# Mutating a minibinder against NusB

The target is the bacterial transcription antitermination protein NusB.

Target sequence: MAIKHNSRHLARRNAVQALYQWDITGQSVGEIEDAFINDEAFVGVQRSYFKHLIENVPRQCQLLDSQLERCISRELASIDPVERAILRLSTYELLFRPDVPRKVVLNEAIELSRVFGSEEGFRFVNGVLDALVNQKPVVESSSEKDNEVTSREWTNSDS

Starting minibinder: MNEKAVREIEALLRKFKKTGDDDEAYFELFKIMRKYGKDPELLKLFFKVFKAFRRARARQRAAQ

Modelled complex:
């Protein structure tokens, strides 16, 4: 049985593809967004969530990358481009979408990695996101080792 | 353009037309691109094929 996909899963799936295209071609977000939304393949995709992701992830890209770079041992630019797109999308959700439970964000990222990523790349994606959650990347008042909070969001304040 | 990469992509298209499993098709397509993917002309082919996979999946869903 295929995983029961809600319209947000389909939105993430399309957004990863669009963000990958944005990253490697340099096409504008608007051109890519219009092409995806107007394609017959977009049926059943939650348009508002797709638009939200593809418009905001690039806008926040510098912040997202800085958070990811704290959790990886090599250059973000050297990482497989589709895995980088998944990481950017997932980090965006962890930082800016408190309505999405952290467990959902991680599970979705792993699933996307299994479809689009390299063989075993889902382990890398999971490891990076797990490290991100445990580091409290937006809290600057304490050391990098934090209270290992797993269920709270980190944003705004203390997660 | 890398002709070996083109042949692998074309073989994948033929396999996808026979099996219809789009997740496997995506996985294999990205695998080819990781192996060969620095060529700008190959990138153009990749996105053409990528669009074809997305459309084929949508048509299958509509026929169900």
């Amino acid at each position: 049985m295929a995983i029961k996909h809600n319209s947000r899963h389909l939105a993430r799936r399309n957004a990863v593809q669009a963000l990958y295209q944005w990253d490697i071609t340099g096409q504008s977000v608007g051109e890519i967004e219009d092409a995806f939304i107007n394609d017959e393949a977009f049926v059943g995709v939650q348009r508002s969530y797709f638009k939200h992701l593809i418009e905001n992830v690039p806008r926040q890209c510098q912040l997202l990358d800085s958070q990811l770079e704290r959790c990886i041992s090599r250059e973000l630019a050297s990482i497989d481009p589709v895995e980088r797109a998944i990481l950017r999308l997932s980090t965006y959700e962890l930082l800016f979408r408190p309505d999405v439970p952290r467990k959902v964000v991680l599970n979705e990222a792993i699933e996307l990695s299994r479809v689009f990523g390299s063989e075993e790349g889902f382990r890398f994606v999971n490891g990076v996101l797990d490290a991100l959650v445990n580091q409290k990347p937006v809290v600057e008042s304490s050391s990098e080792k934090d209270n290992e909070v797993t269920s709270r969001e980190w944003t705004n304040s203390d997660s | 353009m890398n002709e070996k990469a083109v042949r692998e992509i074309e073989a994948l298209l033929r396999k996808f037309k026979k099996t219809g499993d789009d997740d496997e098709a995506y996985f294999e397509l990205f695998k080819i691109m990781r192996k060969y993917g620095k060529d700008p002309e190959l990138l153009k082919l990749f996105f053409k094929v990528f669009k074809a996979f997305r459309r084929a999946r949508a048509r299958q869903r509509a026929a169900q």

All structures and outcomes described here are model predictions, not experimental results.

## Step 1: D23M+R55N

In the D23M+R55N variant, predicted recognition of NusB is far poorer than in the starting sequence, which remains our working design. Binder Asp23, on helix 2, forms a salt bridge with target Arg13, and binder Arg55, on helix 3, forms another with target Asp39. Neutral replacements cannot keep either charge pair. That is a plausible cause, although the variant cannot be placed reliably on the target.

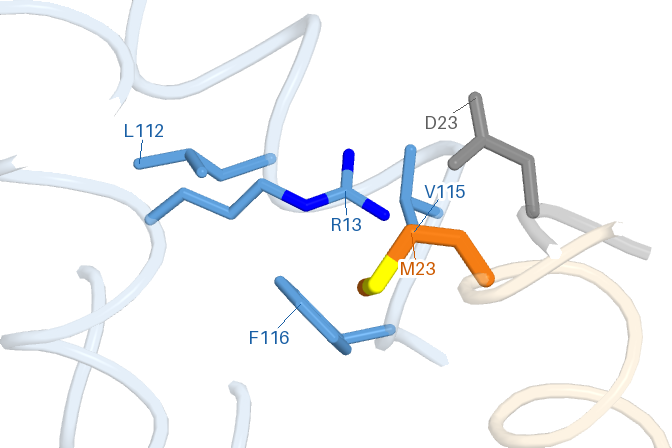
D23M overlaid on the working design's pose, with the old side chain gray, the new one orange, and target Arg13, Leu112, Val115 and Phe116 blue. Each close-up shows one of several predicted models, with close polar atoms joined by dashes; a bond that most other predictions lack is treated as absent in the text.

## Step 2: R34S+R55K

Following R34S+R55K, modelled binding is sharply reduced, and the pair is discarded. Arg34 on binder helix 2 pairs with target Asp80 and hydrogen-bonds to the backbone of target Phe116 and Gly117. Serine lacks both its reach and its charge, whereas lysine keeps position 55 positive. R34S is thus the likelier culprit, but there is no dependable structure to check.

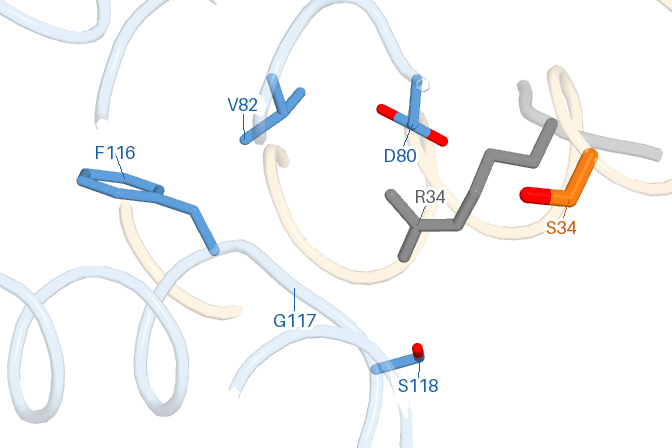
R34S beside target Asp80, Phe116, Gly117 and Ser118.

## Step 3: F50H+R54E

The model suggests that the F50H+R54E variant binds much less strongly than the working design, which stays. On binder helix 3, Phe50 rests against target Gln17, while Arg54 hydrogen-bonds to target Asn14 and pairs with target Asp39. The new arrangement is uncertain, but a glutamate facing that aspartate would probably turn attraction into repulsion.

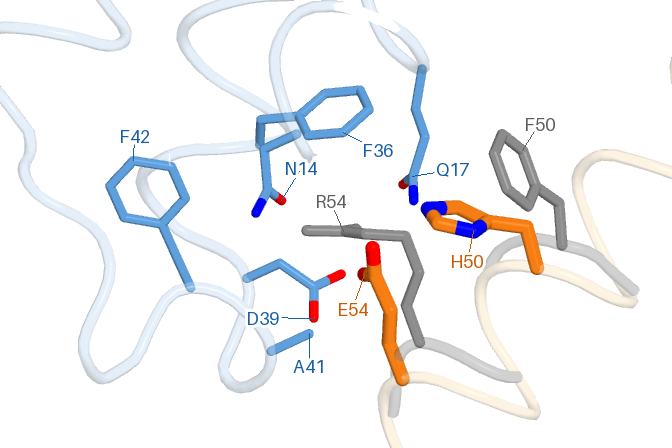
F50H+R54E overlaid on the working design's pose, near target Asn14, Gln17, Phe36 and Asp39.

## Step 4: F30D+R34N

With F30D+R34N, binding drops steeply, per the model, so neither mutation is kept. Phe30 on binder helix 2 nestles against target Tyr20, Val82 and Phe116. No convincing complex emerges for the variant, perhaps because aspartate brings a charge into this hydrophobic patch while asparagine gives up the salt bridge to target Asp80.

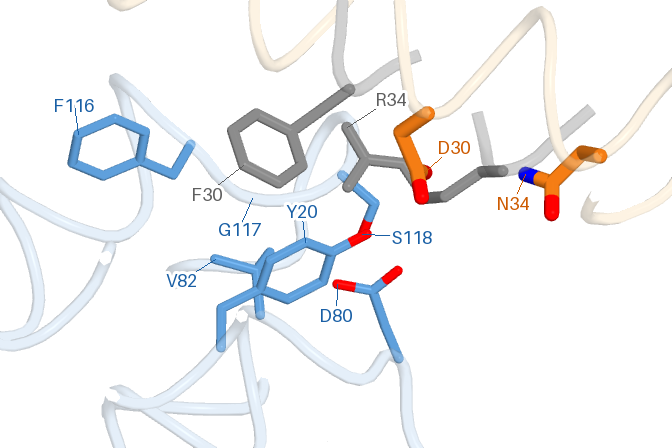
F30D+R34N superimposed on the working design's pose, with target Tyr20, Asp80, Val82 and Phe116.

## Step 5: D22V+F27H

The model's output for D22V+F27H is greatly improved binding, and this variant becomes the working design. Both positions lie on binder helix 2. Asp22 only grazes target Arg13, and Val22 makes no lasting contact. Binder Phe27 lies against target Val115 and Glu119, with a backbone hydrogen bond to Val115. His27 instead bonds to the backbone of target Gly117, which suggests that a polar side chain suits this loop.

Elsewhere, binder Tyr26 gains a hydrogen bond to target Gln17 and binder Lys51 meets target Asp39, while binder Arg54 lets go of target Asn14, Asp39 and Ala41. The gain belongs to the pair, since neither mutation is tried alone.

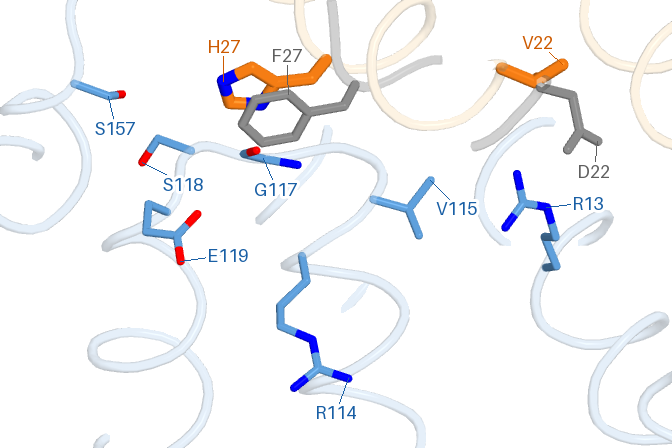
D22V+F27H with target Arg13, Arg114, Val115, Gly117 and Glu119.

## Step 6: F30A+F46Y

As I read the prediction, F30A+F46Y is a heavy loss for binding, so the working design stands. Binder Phe30 and Phe46, the latter on helix 3, both touch target Tyr20. Alanine probably leaves a gap, and tyrosine adds a hydroxyl that may be awkward to bury, though the variant's placement is too uncertain to confirm either.

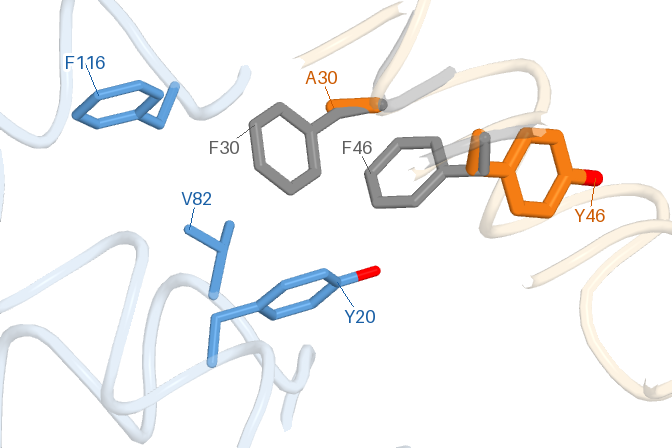
F30A+F46Y laid over the working design's pose, against target Tyr20, Val82 and Phe116.

## Step 7: R61A+Q64F

In the R61A+Q64F variant, computed recognition is much poorer than in the working design, and the pair is dropped. Arg61, late in binder helix 3, touches target Leu10 and hydrogen-bonds to the backbone of target Val43. Alanine does neither. The binder's terminal residue 64 has no stable contact before or after, so losing the arginine seems the better explanation.

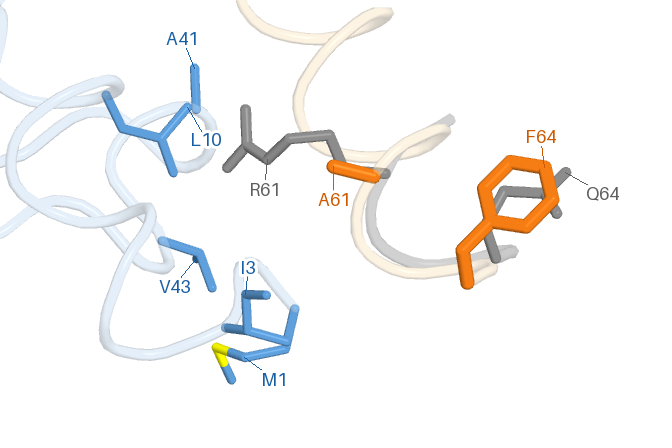
R61A+Q64F with target Leu10, Ala41 and Val43.

## Step 8: F50Y+R54I

Following F50Y+R54I, predicted binding is greatly reduced, leaving the working design in place. Binder Phe50 and Arg54 both lean on target Gln17, and the arginine now hydrogen-bonds to it. Isoleucine's short, nonpolar side chain cannot supply that bond. Without a trustworthy structure, however, the tyrosine may also be to blame.

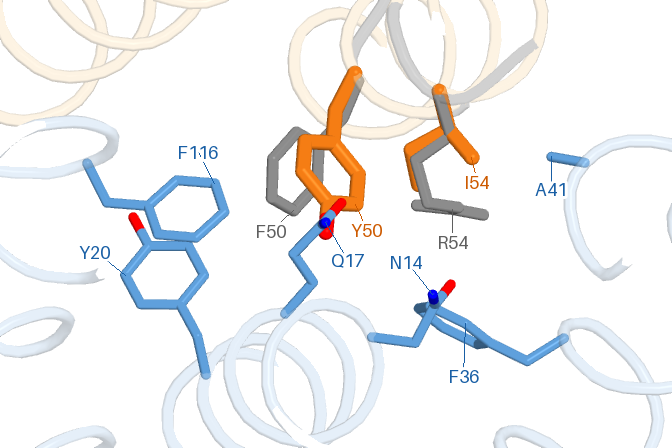
F50Y+R54I overlaid on the working design's pose, near target Asn14, Gln17 and Phe36.

## Step 9: F47L+R61S

The F47L+R61S variant is expected to bind far less strongly than the working design and is set aside. Phe47 on binder helix 3 spans target Tyr20, Gln21, Ile24 and Thr25, but the smaller leucine reaches only Gln21 and Thr25. Binder Ser61 loses the arginine's contacts with target Leu10 and Val43. Both losses may matter, and a restored salt bridge from binder Arg54 to target Asp39 apparently cannot offset them.

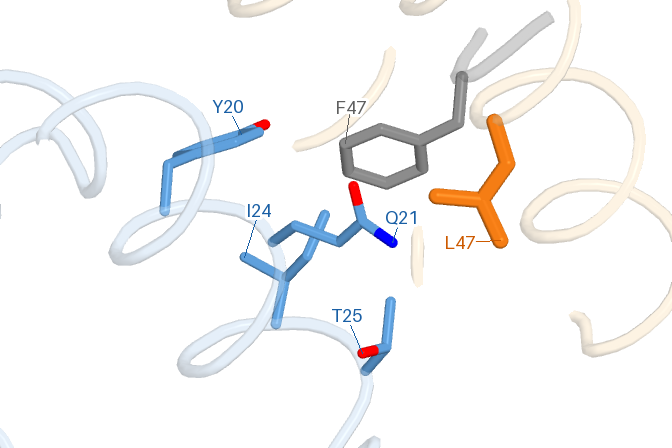
F47L facing target Tyr20, Gln21, Ile24 and Thr25.

## Step 10: F30I+F46R

With F30I+F46R, binding falls a long way, per the model, and we keep the working design. The variant has no well-defined bound position. Isoleucine is hydrophobic but may not fill the space of binder Phe30's flat ring, and arginine would put a charge where binder Phe46 meets target Tyr20.

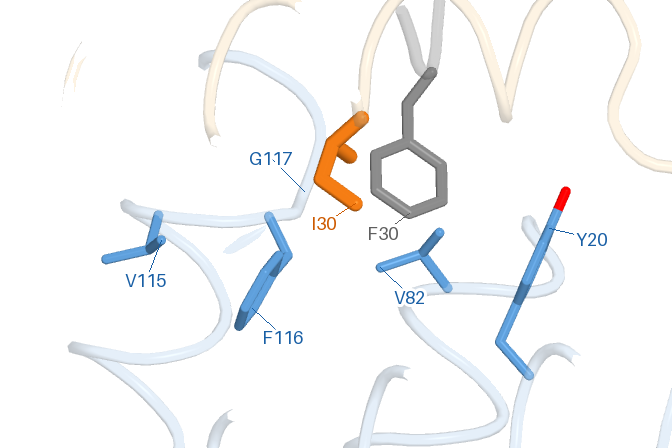
F30I among target Tyr20, Val82 and Phe116.

## Step 11: F47G+A58L

For F47G+A58L, the model returns severely impaired binding, so neither mutation carries forward. Glycine removes the binder ring that covers target Tyr20, Gln21, Ile24 and Thr25, and it tends to destabilize helices. Further along binder helix 3, leucine might crowd the spot where Ala58 touches target Ala41. These remain inferences, as the new contacts cannot be assigned.

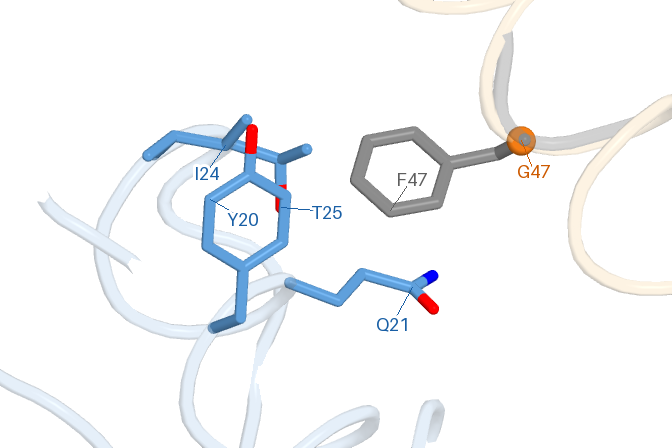
F47G superimposed on the working design's pose, with target Tyr20, Gln21, Ile24 and Thr25.

## Step 12: F30G+F46H

I read F30G+F46H as a large predicted loss for binding, and the working design is unchanged. The model cannot settle on a complex. Glycine presumably uncovers target Tyr20, Val82 and Phe116, while histidine offers Tyr20 a smaller, more polar partner than binder Phe46.

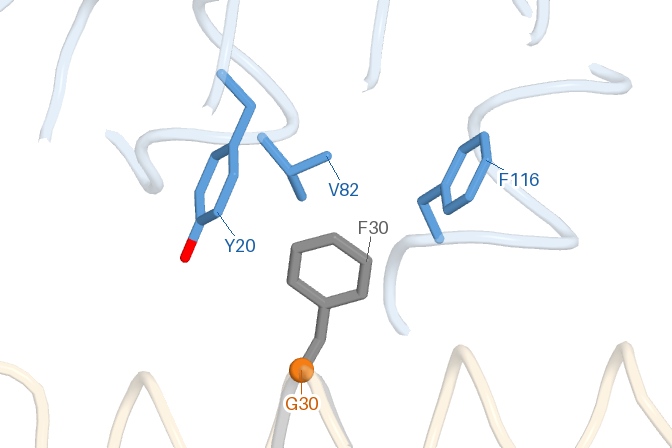
F30G laid over the working design's pose, beside target Tyr20, Val82 and Phe116.

## Step 13: F50L+R57E

In the F50L+R57E variant, predicted recognition is improved, making it the new working design. Arg57 on binder helix 3 sits against target Arg13, bringing two positive charges together. Glu57 forms a salt bridge there instead. Binder Leu50 only brushes target Gln17, and binder Tyr26 loses its hold on that residue. The charge reversal is therefore the more plausible source of the gain, although it is not isolated and other contacts also appear, including binder Leu43 against target Ile24.

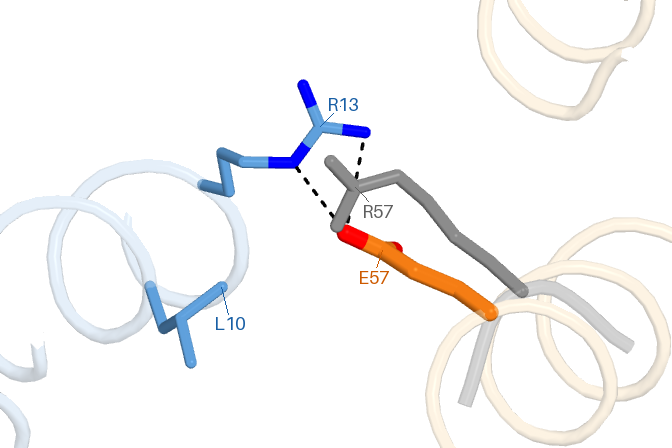
R57E beside target Leu10 and Arg13.

## Step 14: H27N+R59F

Following H27N+R59F, modelled binding is essentially unaltered, so the working design stays. Like His27, binder Asn27 hydrogen-bonds to the backbone of target Arg114, Val115 and Gly117, though it lacks the bond to target Glu119. This fits a preference for a hydrogen-bonding side chain here. On binder helix 3, Phe59 gives up Arg59's salt bridge to target Glu40 with no evident net cost.

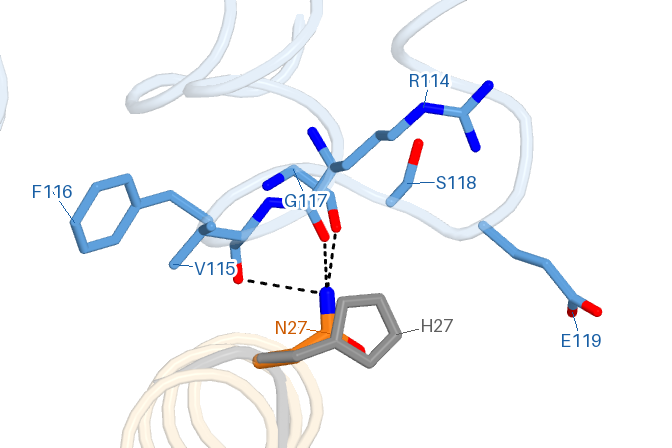
H27N alongside target Arg114, Val115, Gly117 and Glu119.

## Step 15: R55Q+R59V

The R55Q+R59V variant seems, in the model, to bind about as strongly as the working design and is not adopted. Binder Arg55 pairs with target Asp39 and Glu40, and binder Arg59 with the same Glu40. All these salt bridges go, but Gln55 hydrogen-bonds to target Asp39 and still touches target Ala41. The charges appear dispensable, which points suspicion in step 1 toward D23M or asparagine's shorter reach.

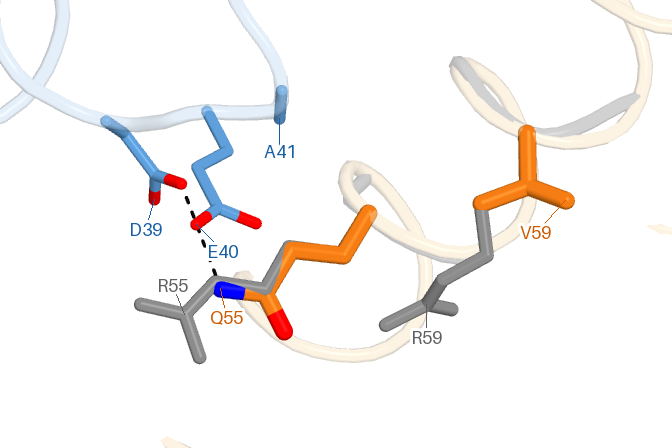
R55Q+R59V near target Asp39, Glu40 and Ala41.

## Step 16: D39E+L45Y

With D39E+L45Y, binding holds roughly steady, per the model, and the working design is retained. The binder's own Asp39 lies in a loop, and its Leu45 on helix 3. Neither position consistently touches NusB before or after mutation, which probably explains the tolerance.

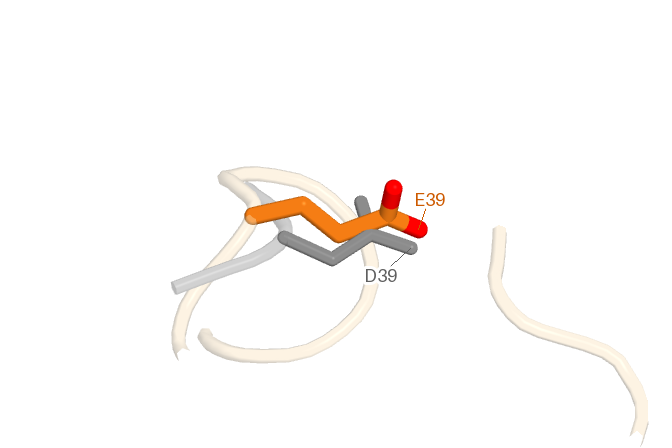
D39E on the binder, with no target residue close enough to draw.

## The design with D22V+F27H+F50L+R57E

The best design overall comes from step 13 and includes the mutations of step 5. It is predicted to bind far better than the start.

Final sequence: MNEKAVREIEALLRKFKKTGDVDEAYHELFKIMRKYGKDPELLKLFFKVLKAFRRAEARQRAAQ

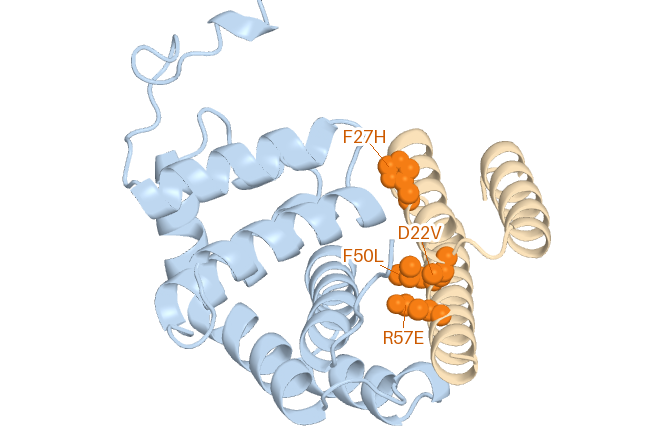
The final complex, with NusB pale blue, the binder pale orange, and the side chains of D22V+F27H+F50L+R57E as orange spheres.

## What NusB wants from a binder

Because the mutations come in pairs, each position's role is inferred. The predictions favor an aromatic center, with binder Phe30 against target Tyr20, Val82 and Phe116, and binder Phe46 and Phe47 also gathered around Tyr20.

Around that center they favor matched polar partners. Binder Asp23 and Glu57 meet target Arg13, and histidine or asparagine at binder position 27 bonds to the target backbone near Gly117. Long arginines at binder positions 34, 54 and 61 reach target Asp80, Gln17 and the Val43 backbone, respectively. The binder appears to tolerate leucine at 50, glutamine at 55, and changes at 39, 45 and 59.

The predictions argue against shrinking the central phenylalanines or making them polar, replacing those three arginines with shorter or acidic residues, and placing a positive charge beside target Arg13.